The target is the probable RNA-binding protein MJ0652 from Methanocaldococcus jannaschii.

Target sequence: MVIFMTEEQKRKLTGKMKRMLRAKAHHLEPVVWVGKEGSEKVIKEVDRQLKERGLIKVKVRKAALLYEDKYEIAEKLAKACDAEVVSVVGHVITLFRPREGWKKYLAKKPKKKVKKDEKIIELFEKFKKKAVKE

Starting nanobody (VHH), numbered sequentially along its chain: EVQLVESGGGLVQAGGSLRLSCAASGFTFIVRGMDWYRQAPGKQRVVVASITFSDKIAYSNSVKGRFTISRDNAKNTVYLQMNSLKPEDTAVYYCAASLSSKLFGRRPNYWGQGTQVTVSS

Backbone model:
Amino acid sequence: MVIFMTEEQKRKLTGKMKRMLRAKAHHLEPVVWVGKEGSEKVIKEVDRQLKERGLIKVKVRKAALLYEDKYEIAEKLAKACDAEVVSVVGHVITLFRPREGWKKYLAKKPKKKVKKDEKIIELFEKFKKKAVKE
Amino acid sequence: EVQLVESGGGLVQAGGSLRLSCAASGFTFIVRGMDWYRQAPGKQRVVVASITFSDKIAYSNSVKGRFTISRDNAKNTVYLQMNSLKPEDTAVYYCAASLSSKLFGRRPNYWGQGTQVTVSS
Repeated sequence: MVIFMTEEQKRKLTGKMKRMLRAKAHHLEPVVWVGKEGSEKVIKEVDRQLKERGLIKVKVRKAALLYEDKYEIAEKLAKACDAEVVSVVGHVITLFRPREGWKKYLAKKPKKKVKKDEKIIELFEKFKKKAVKE
Repeated sequence: EVQLVESGGGLVQAGGSLRLSCAASGFTFIVRGMDWYRQAPGKQRVVVASITFSDKIAYSNSVKGRFTISRDNAKNTVYLQMNSLKPEDTAVYYCAASLSSKLFGRRPNYWGQGTQVTVSS
């Protein structure tokens, strides 16, 4: 089995890209809540929401903080769902996983998309140049 | 049904090497810290190596430089490579899993059955 290894294995979003994603997410409502059973309980639902939407908010309830801090929750959800943390503000975590997968964010192969929700993906594609000869 | 299944224990001469494996199932491996503990005859169970879900690693002083913990998230497996073994490494070795992100001093939620390691002089 071949794991899709993104270049650098860290598909790091630039600061500019994170700012754009935060702006896009500003008007989104949370779609997943982490409660007293912790981050592990919601991993499947977070994965499903990321697959459908690409950019989501997760609300952390007070009871979840008894055993995990909110940054730990964010890191665990991102790692388990192959996503990036866009922001953690108050008790709201914003997560991003491009719907077509991370493969398109390799430095050499951007892919254009025309959907409004995917303008961030298109920006990645514009910044990635074709491979040079040699 | 959570399972942690250790393997790779046995009898080895001093100076030798063993590699322990711990196959995990029934929980979300990638978000759990994994530890190796050991219990020598007549002694308390103590942690010897820890690896967090974010791959931070720590060792007890007694094994540092000789043992290496690693994890393979694709196979839900944690390993302990034990080199330069000494008779004082003789113990039952336990794999453990924990929700906490702390190294050492954690309270594991799940334990394996243990595997015996015996180092003869």

Every structure described here, and every gain, loss or lack of change in binding, is computed rather than measured.

## Step 1: F27H

Looking at F27H, the predicted binding verdict is strongly unfavorable compared with the starting design, our first reference. F27, in the binder's CDR1, only grazes target E40, yet with histidine there the complex cannot be modelled reliably. So light a contact does not explain the loss. One possibility is that the hydrophobic ring supports the shape of CDR1 in a way the more polar histidine cannot. F27 stays.

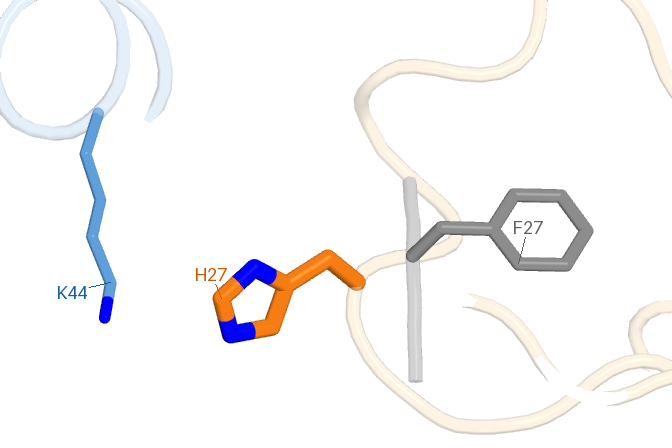
F27H near target K44, with the old binder laid onto the new pose; in close-ups the old side chain is gray, the new one orange and target residues blue. In every panel, a dashed line is a polar contact in that particular model; a bond that most other predictions lack is treated as absent in the text.

## Step 2: R32W + S54N

It seems that R32W + S54N, placed in the reference, favors predicted binding. In CDR1, R32 forms a salt bridge with target E40, whereas W32 hydrogen-bonds to that glutamate and rests against it. In CDR2, S54 hardly reaches target E75, while the longer N54 makes both a hydrogen bond and close contact. Binder V31 also gains a backbone hydrogen bond to target K76.

Either mutation could be responsible, since they arrive together. Both enter the reference.

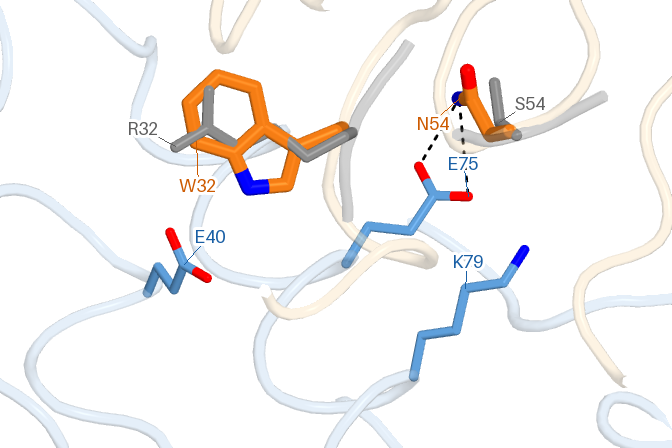
R32W + S54N with target E40, E75 and K79.

## Step 3: N54R

For N54R, the affinity forecast reads up. Arginine stays against target E75 and replaces the asparagine's hydrogen bond with a salt bridge. Pairing opposite charges appears to outweigh some loosening in CDR1, where T28 and V31 lose packing with target E40, and I30 with target A80. R54 is carried forward alongside W32.

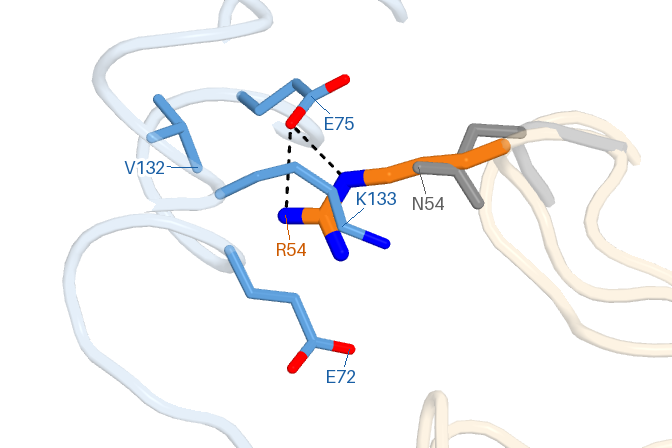
N54R with target E72, E75, V132 and K133, the old binder overlaid on the new pose.

## Step 4: R54D

What happens to modelled binding with R54D is that it falls sharply. The salt bridge and packing with target E75 disappear, and aspartate finds no lasting partner. A short acidic side chain is probably repelled by this helix, which carries both E72 and E75. The CDR1 contacts lost in step 3 return without rescuing the design, so the reference keeps R54.

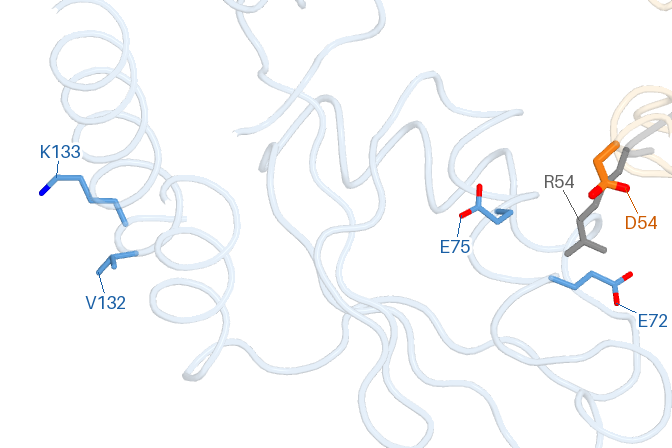
R54D with target E72, E75, V132 and K133.

## Step 5: T28R + L99W

For T28R + L99W, the computed verdict on binding is strongly unfavorable. Binder T28 hydrogen-bonds to target E40 through backbone and side chain and touches I43; arginine abandons these for target A80. In CDR3, W99 keeps the leucine's backbone hydrogen bond to target K76, adds hydrogen bonds to S39 and E68, and lies against S39, E40, I43 and K76.

Elsewhere, binder V31, W32 and F53 lose hydrogen bonds to target K76, E40 and K79, respectively. That disruption may outweigh the new contacts, though the blame cannot be divided between the mutations. Neither is kept.

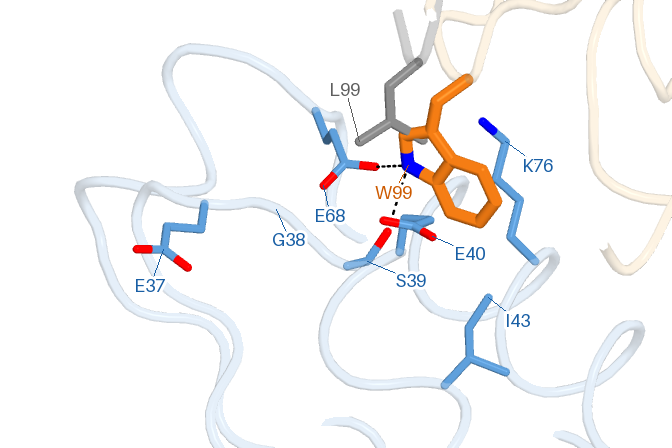
L99W with target S39, E40, I43, E68 and K76 among the residues drawn.

## Step 6: K56W

Placed in the reference, K56W appears unfavorable to predicted binding. Neither lysine nor tryptophan at this CDR2 position holds a steady contact with the target. Binder I30 regains contact with target A80, while binder W32 loses its packing against target E40. The cost may be indirect, and the contacts do not settle its cause. K56 stays.

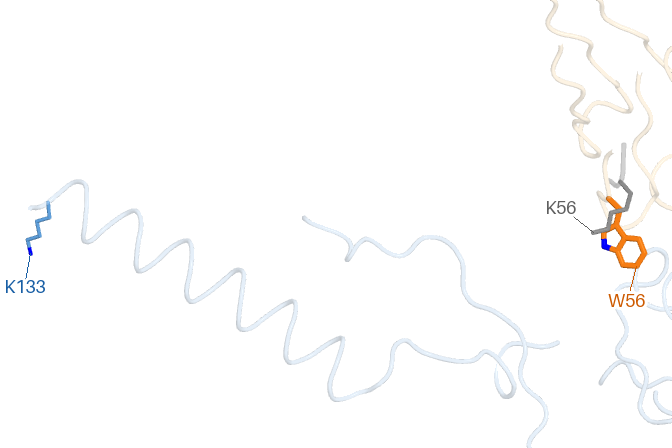
K56W with target K133.

## Step 7: I30Q + W32H

The affinity forecast for I30Q + W32H is down by a wide margin. Locally, little changes: binder Q30 still leans on target K79, and binder H32 still touches and hydrogen-bonds to target E40. However, hydrogen bonds from binder T28 to target E40 and from binder F53 to target K79 are lost, and new contacts appear at the target's C-terminal end.

The more polar replacements may provide less hydrophobic support even while keeping the same partners. The pair is discarded.

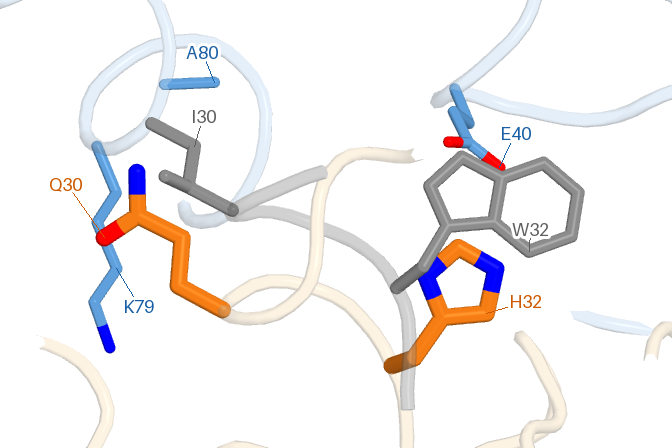
I30Q + W32H with target E40, K79 and A80.

## Step 8: S100Y

With S100Y, predicted binding goes down. S100 in CDR3 only brushes target Y67 and E72, whereas tyrosine settles against Y67. Binder S101 and K102 gain hydrogen bonds to the target backbone at Y67 and L65, and binder V31 loses its backbone bond to target K76. These mostly added contacts do not explain the decline, a reminder that a busier interface need not be a better one. S100 stays.

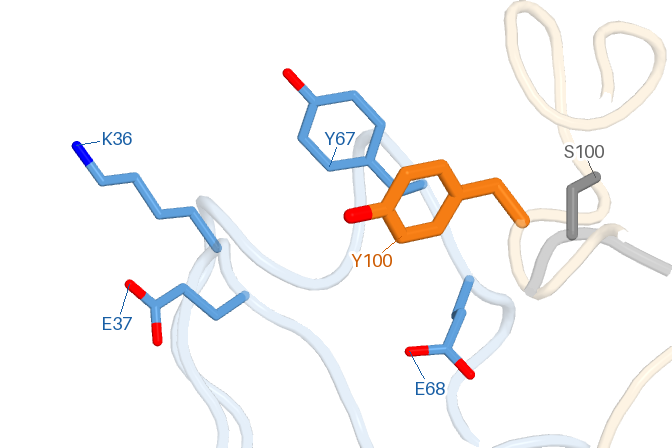
S100Y with target K36, E37, Y67 and E68.

## Step 9: L99Y

Looking at L99Y, the predicted binding verdict is slightly favorable. Binder L99 sits against target G38 and E68, with a backbone hydrogen bond to K76. Tyrosine preserves that bond, lies against target E40, E68 and K76, and hydrogen-bonds to S39 and the backbone of E40. A ring tipped with a hydroxyl plausibly suits this polar site better than a purely hydrophobic side chain.

The pose shifts, and binder S100 and K102 form hydrogen bonds to the target backbone at Y67 and L65. In exchange, binder V31 loses its bond to target K76, and binder R54 its packing with target E75. Y99 joins W32 and R54 in the reference.

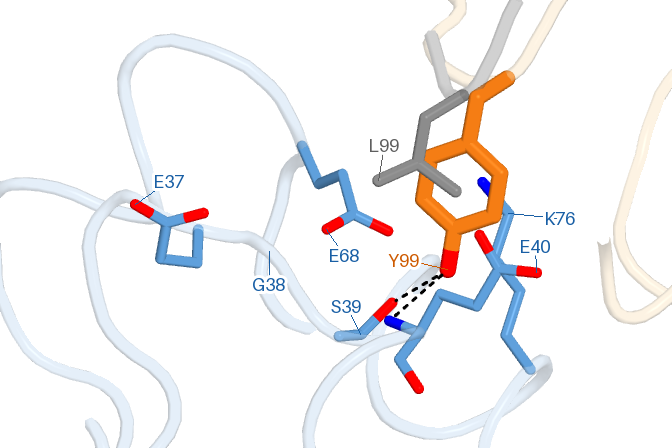
L99Y with target E37, G38, S39, E40, E68 and K76.

## Step 10: R54N + L103F

It seems that R54N + L103F is inconsequential for predicted binding. Binder position 54 trades its salt bridge with target E75 for a hydrogen bond to target D117. In CDR3, position 103 goes from skimming target L66 and Y67 to skimming F127.

The binder moves, and its framework residues D35 and R45 engage target K128 and E134. These contacts may offset the lost bridge, so the advantage of arginine in step 3 could depend on the pose. The reference is unchanged.

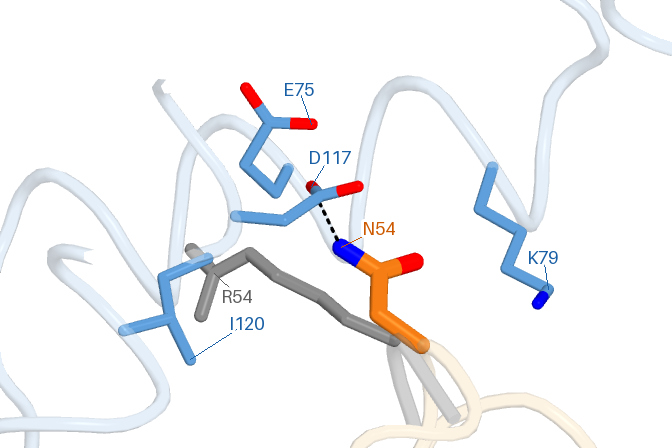
R54N with target E75, K79, D117 and I120, the old binder overlaid on the new pose.

## Step 11: T28I + F104L

For T28I + F104L, the affinity forecast is flat. Lacking a hydroxyl, binder I28 gives up the side-chain hydrogen bond to target E40, but retains the backbone bond and the contacts with E40 and I43. In CDR3, F104 has no stable partner and L104 only grazes target K130.

The pose shifts, bringing the binder's framework against target F127 and K133. Isoleucine may be tolerated because it branches at the beta carbon, as threonine does. Neither mutation is adopted.

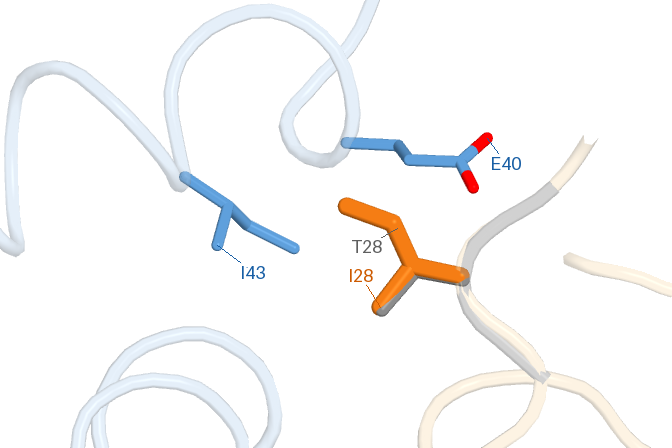
T28I with target E40 and I43, the old binder overlaid on the new pose.

## Step 12: S100R

What happens to modelled binding with S100R is that it stays about level. Serine's hydrogen bond to the backbone of target Y67 gives way to bonds with the backbone of K36 and E37, and the long arginine runs alongside target Y67 and E68. Meanwhile, binder T28 loses its side-chain bond to target E40, and binder Y99 its contact with target E68. Gains and losses seem to cancel, and S100 stays.

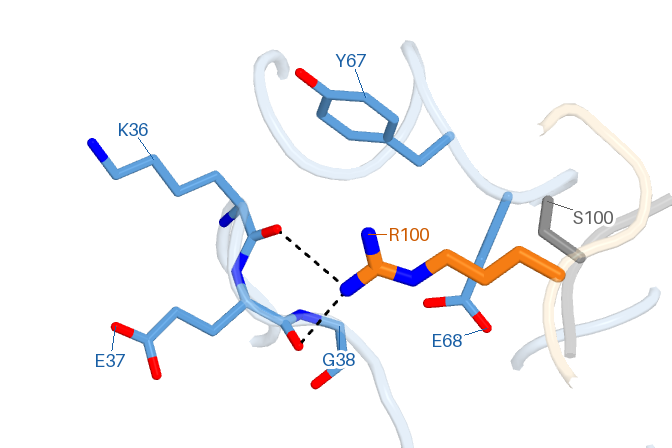
S100R with target K36, E37, G38, Y67 and E68.

## Step 13: Y99W

For Y99W, the computed verdict on binding is unfavorable. Tryptophan keeps the backbone bond to target K76, reaches I43 and hydrogen-bonds to E68, but loses tyrosine's bonds to S39 and the E40 backbone. As the pose shifts, binder T28 loses its hydrogen bonds to target E40 and meets A80. The larger ring system may be hard to fit without displacing CDR1. The reference keeps Y99.

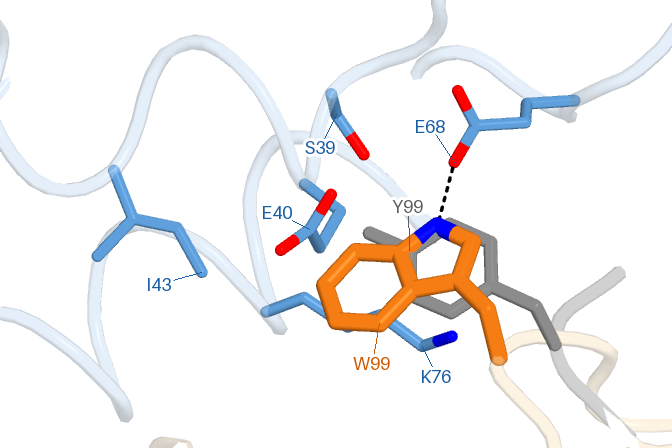
Y99W with target S39, E40, I43, E68 and K76.

## Step 14: F27N

Placed in the reference, F27N appears highly unfavorable to predicted binding. Phenylalanine again has only a glancing contact with target E40, and replacing it again leaves no trustworthy model of the complex. That histidine and asparagine fare alike strengthens the inference that F27 supports the binder's own loop. It is retained.

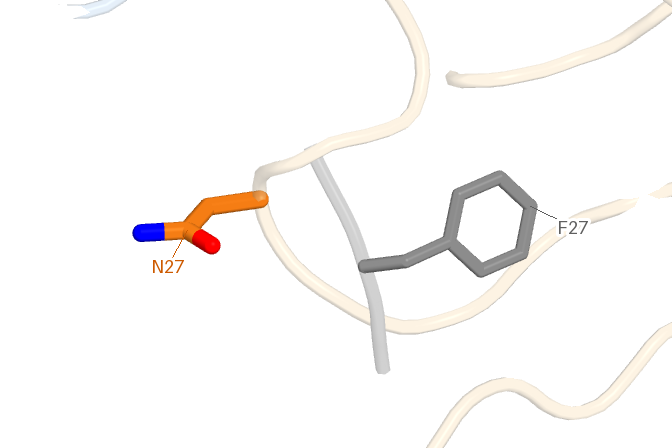
F27N with the old binder overlaid on the new pose and no target residue near enough to draw.

## Step 15: I30L

The affinity forecast for I30L shows essentially no change. Both isomers rest against target K79, presumably along the hydrocarbon part of the lysine. The pose shifts, and binder T28 loses its hydrogen bonds to target E40 and its contact with I43. Binder V31, R54 and S101 gain packing with target K79, E75 and E72, respectively, which may compensate. I30 stays.

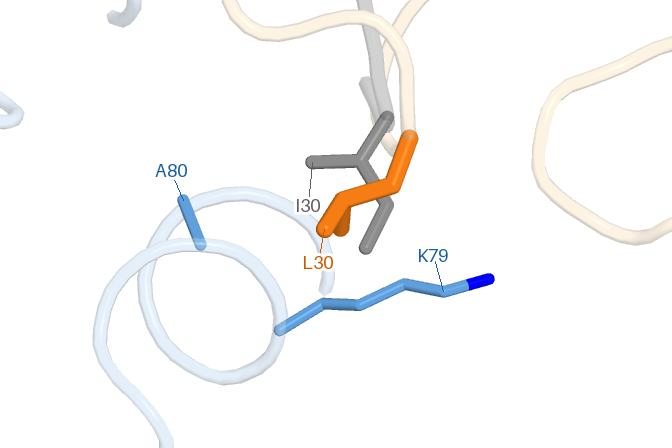
I30L with target K79 and A80.

## Step 16: F53E

With F53E, predicted binding drops steeply. F53 in CDR2 lies across target E72, E75 and K76, and its backbone hydrogen-bonds to K79. With glutamate, no dependable pose emerges. The mutation probably costs twice over, removing a broad packing surface and placing a negative charge beside the target's glutamates. F53 is retained.

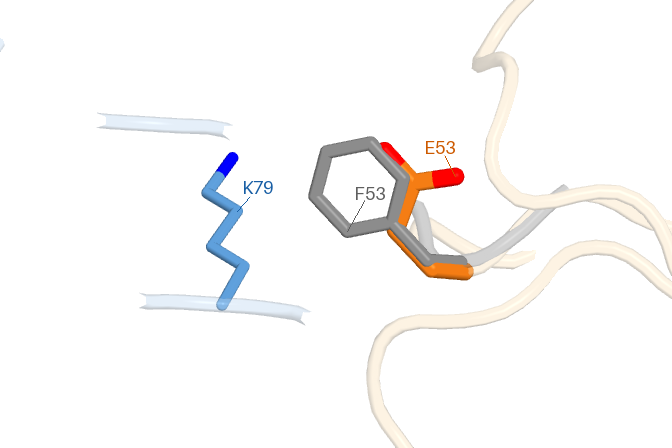
F53E with target K79, the old binder overlaid on the new pose.

## Step 17: L103I

Looking at L103I, the predicted binding verdict is unfavorable. Binder L103 makes only faint contact with target L66 and Y67, and isoleucine makes none that persists, which hardly explains the decline. The altered branching may reshape CDR3: the pose moves, binder T28 loses its hydrogen bonds to target E40, and binder F53 parts from target E72. L103 stays.

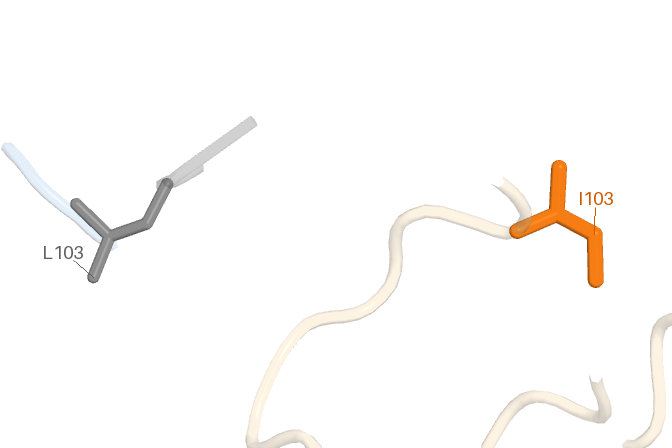
L103I with the old binder overlaid on the new pose and no target residue near enough to draw.

## Step 18: T28L

It seems that T28L, placed in the reference, weakens predicted binding. Leucine gives up threonine's hydrogen bonds to target E40 and its contacts with E40 and I43, settling against A80 instead. In the shifted pose, binder W32 also loses its hydrogen bond to target E40. Arginine makes a similar move in step 5, suggesting that side chains without a beta branch sit poorly here. T28 stays.

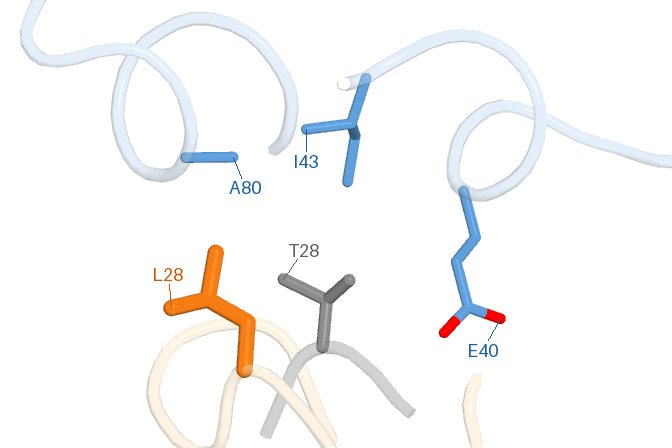
T28L with target E40, I43 and A80.

## Step 19: T28I + L103F

For T28I + L103F, the affinity forecast is flat. Binder I28 loses its contacts with target E40 but, unlike leucine, stays against I43. Binder F103 loses the leucine's light touch on target L66 and Y67. The pose shifts so that binder K102 lets go of target L65, Y67 and E68, while binder S101 engages target E72 and binder R54 regains packing with target E75. The exchange appears even, and the pair is not adopted.

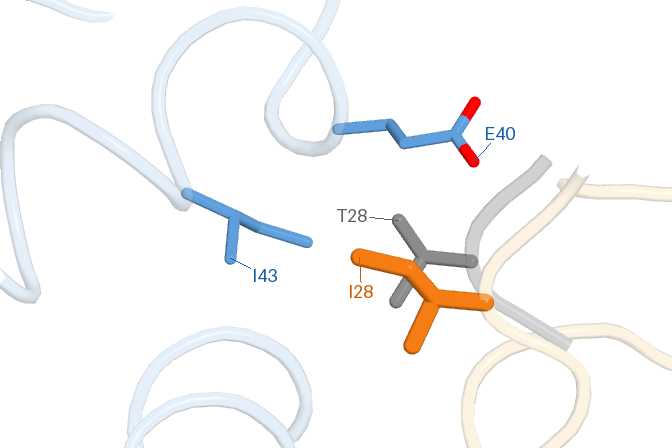
T28I with target E40 and I43.

## The resulting design

The best design overall is the reference from step 9, which differs from the start by R32W + S54R + L99Y. It is predicted to bind far better than the starting nanobody, with moderate confidence in the modelled interface.

Final sequence: EVQLVESGGGLVQAGGSLRLSCAASGFTFIVWGMDWYRQAPGKQRVVVASITFRDKIAYSNSVKGRFTISRDNAKNTVYLQMNSLKPEDTAVYYCAASYSSKLFGRRPNYWGQGTQVTVSS

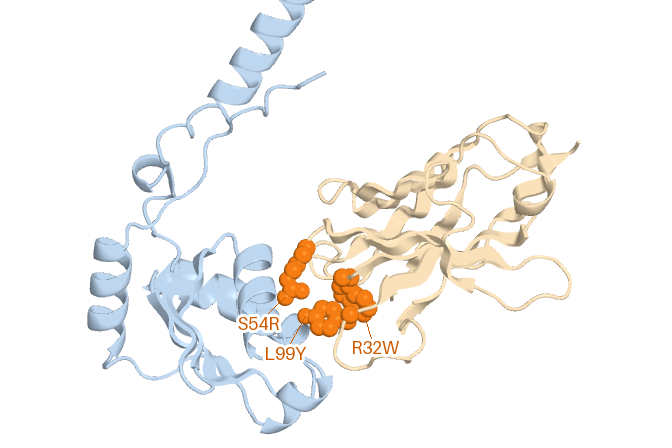
The whole final complex, with the target pale blue, the binder pale orange and the side chains that differ from the start as orange spheres.

## What this target wants from a binder

The predictions favor a binder that combines aromatic packing with hydrogen bonds across the target's charged helical surface, around E40 and from E72 to K79, while CDR3 residues S100 and K102 hold the target backbone at Y67 and L65.

In CDR2, they favor F53 lying across target E72, E75 and K76, and a positive side chain at 54 to pair with E75. In CDR3, tyrosine at 99, bonding to target S39 and E40, is slightly preferred to leucine and plainly preferred to tryptophan. In CDR1, they favor a beta-branched residue at 28 beside target E40 and I43, isoleucine or leucine at 30 against target K79, and tryptophan at 32 against target E40. The evidence for W32, and for isoleucine standing in for T28, comes only from paired mutations.

The predictions argue against acidic side chains at binder positions 53 and 54, polar replacements for F27, leucine at 28 and tyrosine at 100, as well as the pairs T28R + L99W and I30Q + W32H. They also call for care with binder residues that make little or no target contact: mutations at F27, K56 and L103 can all lower predicted binding.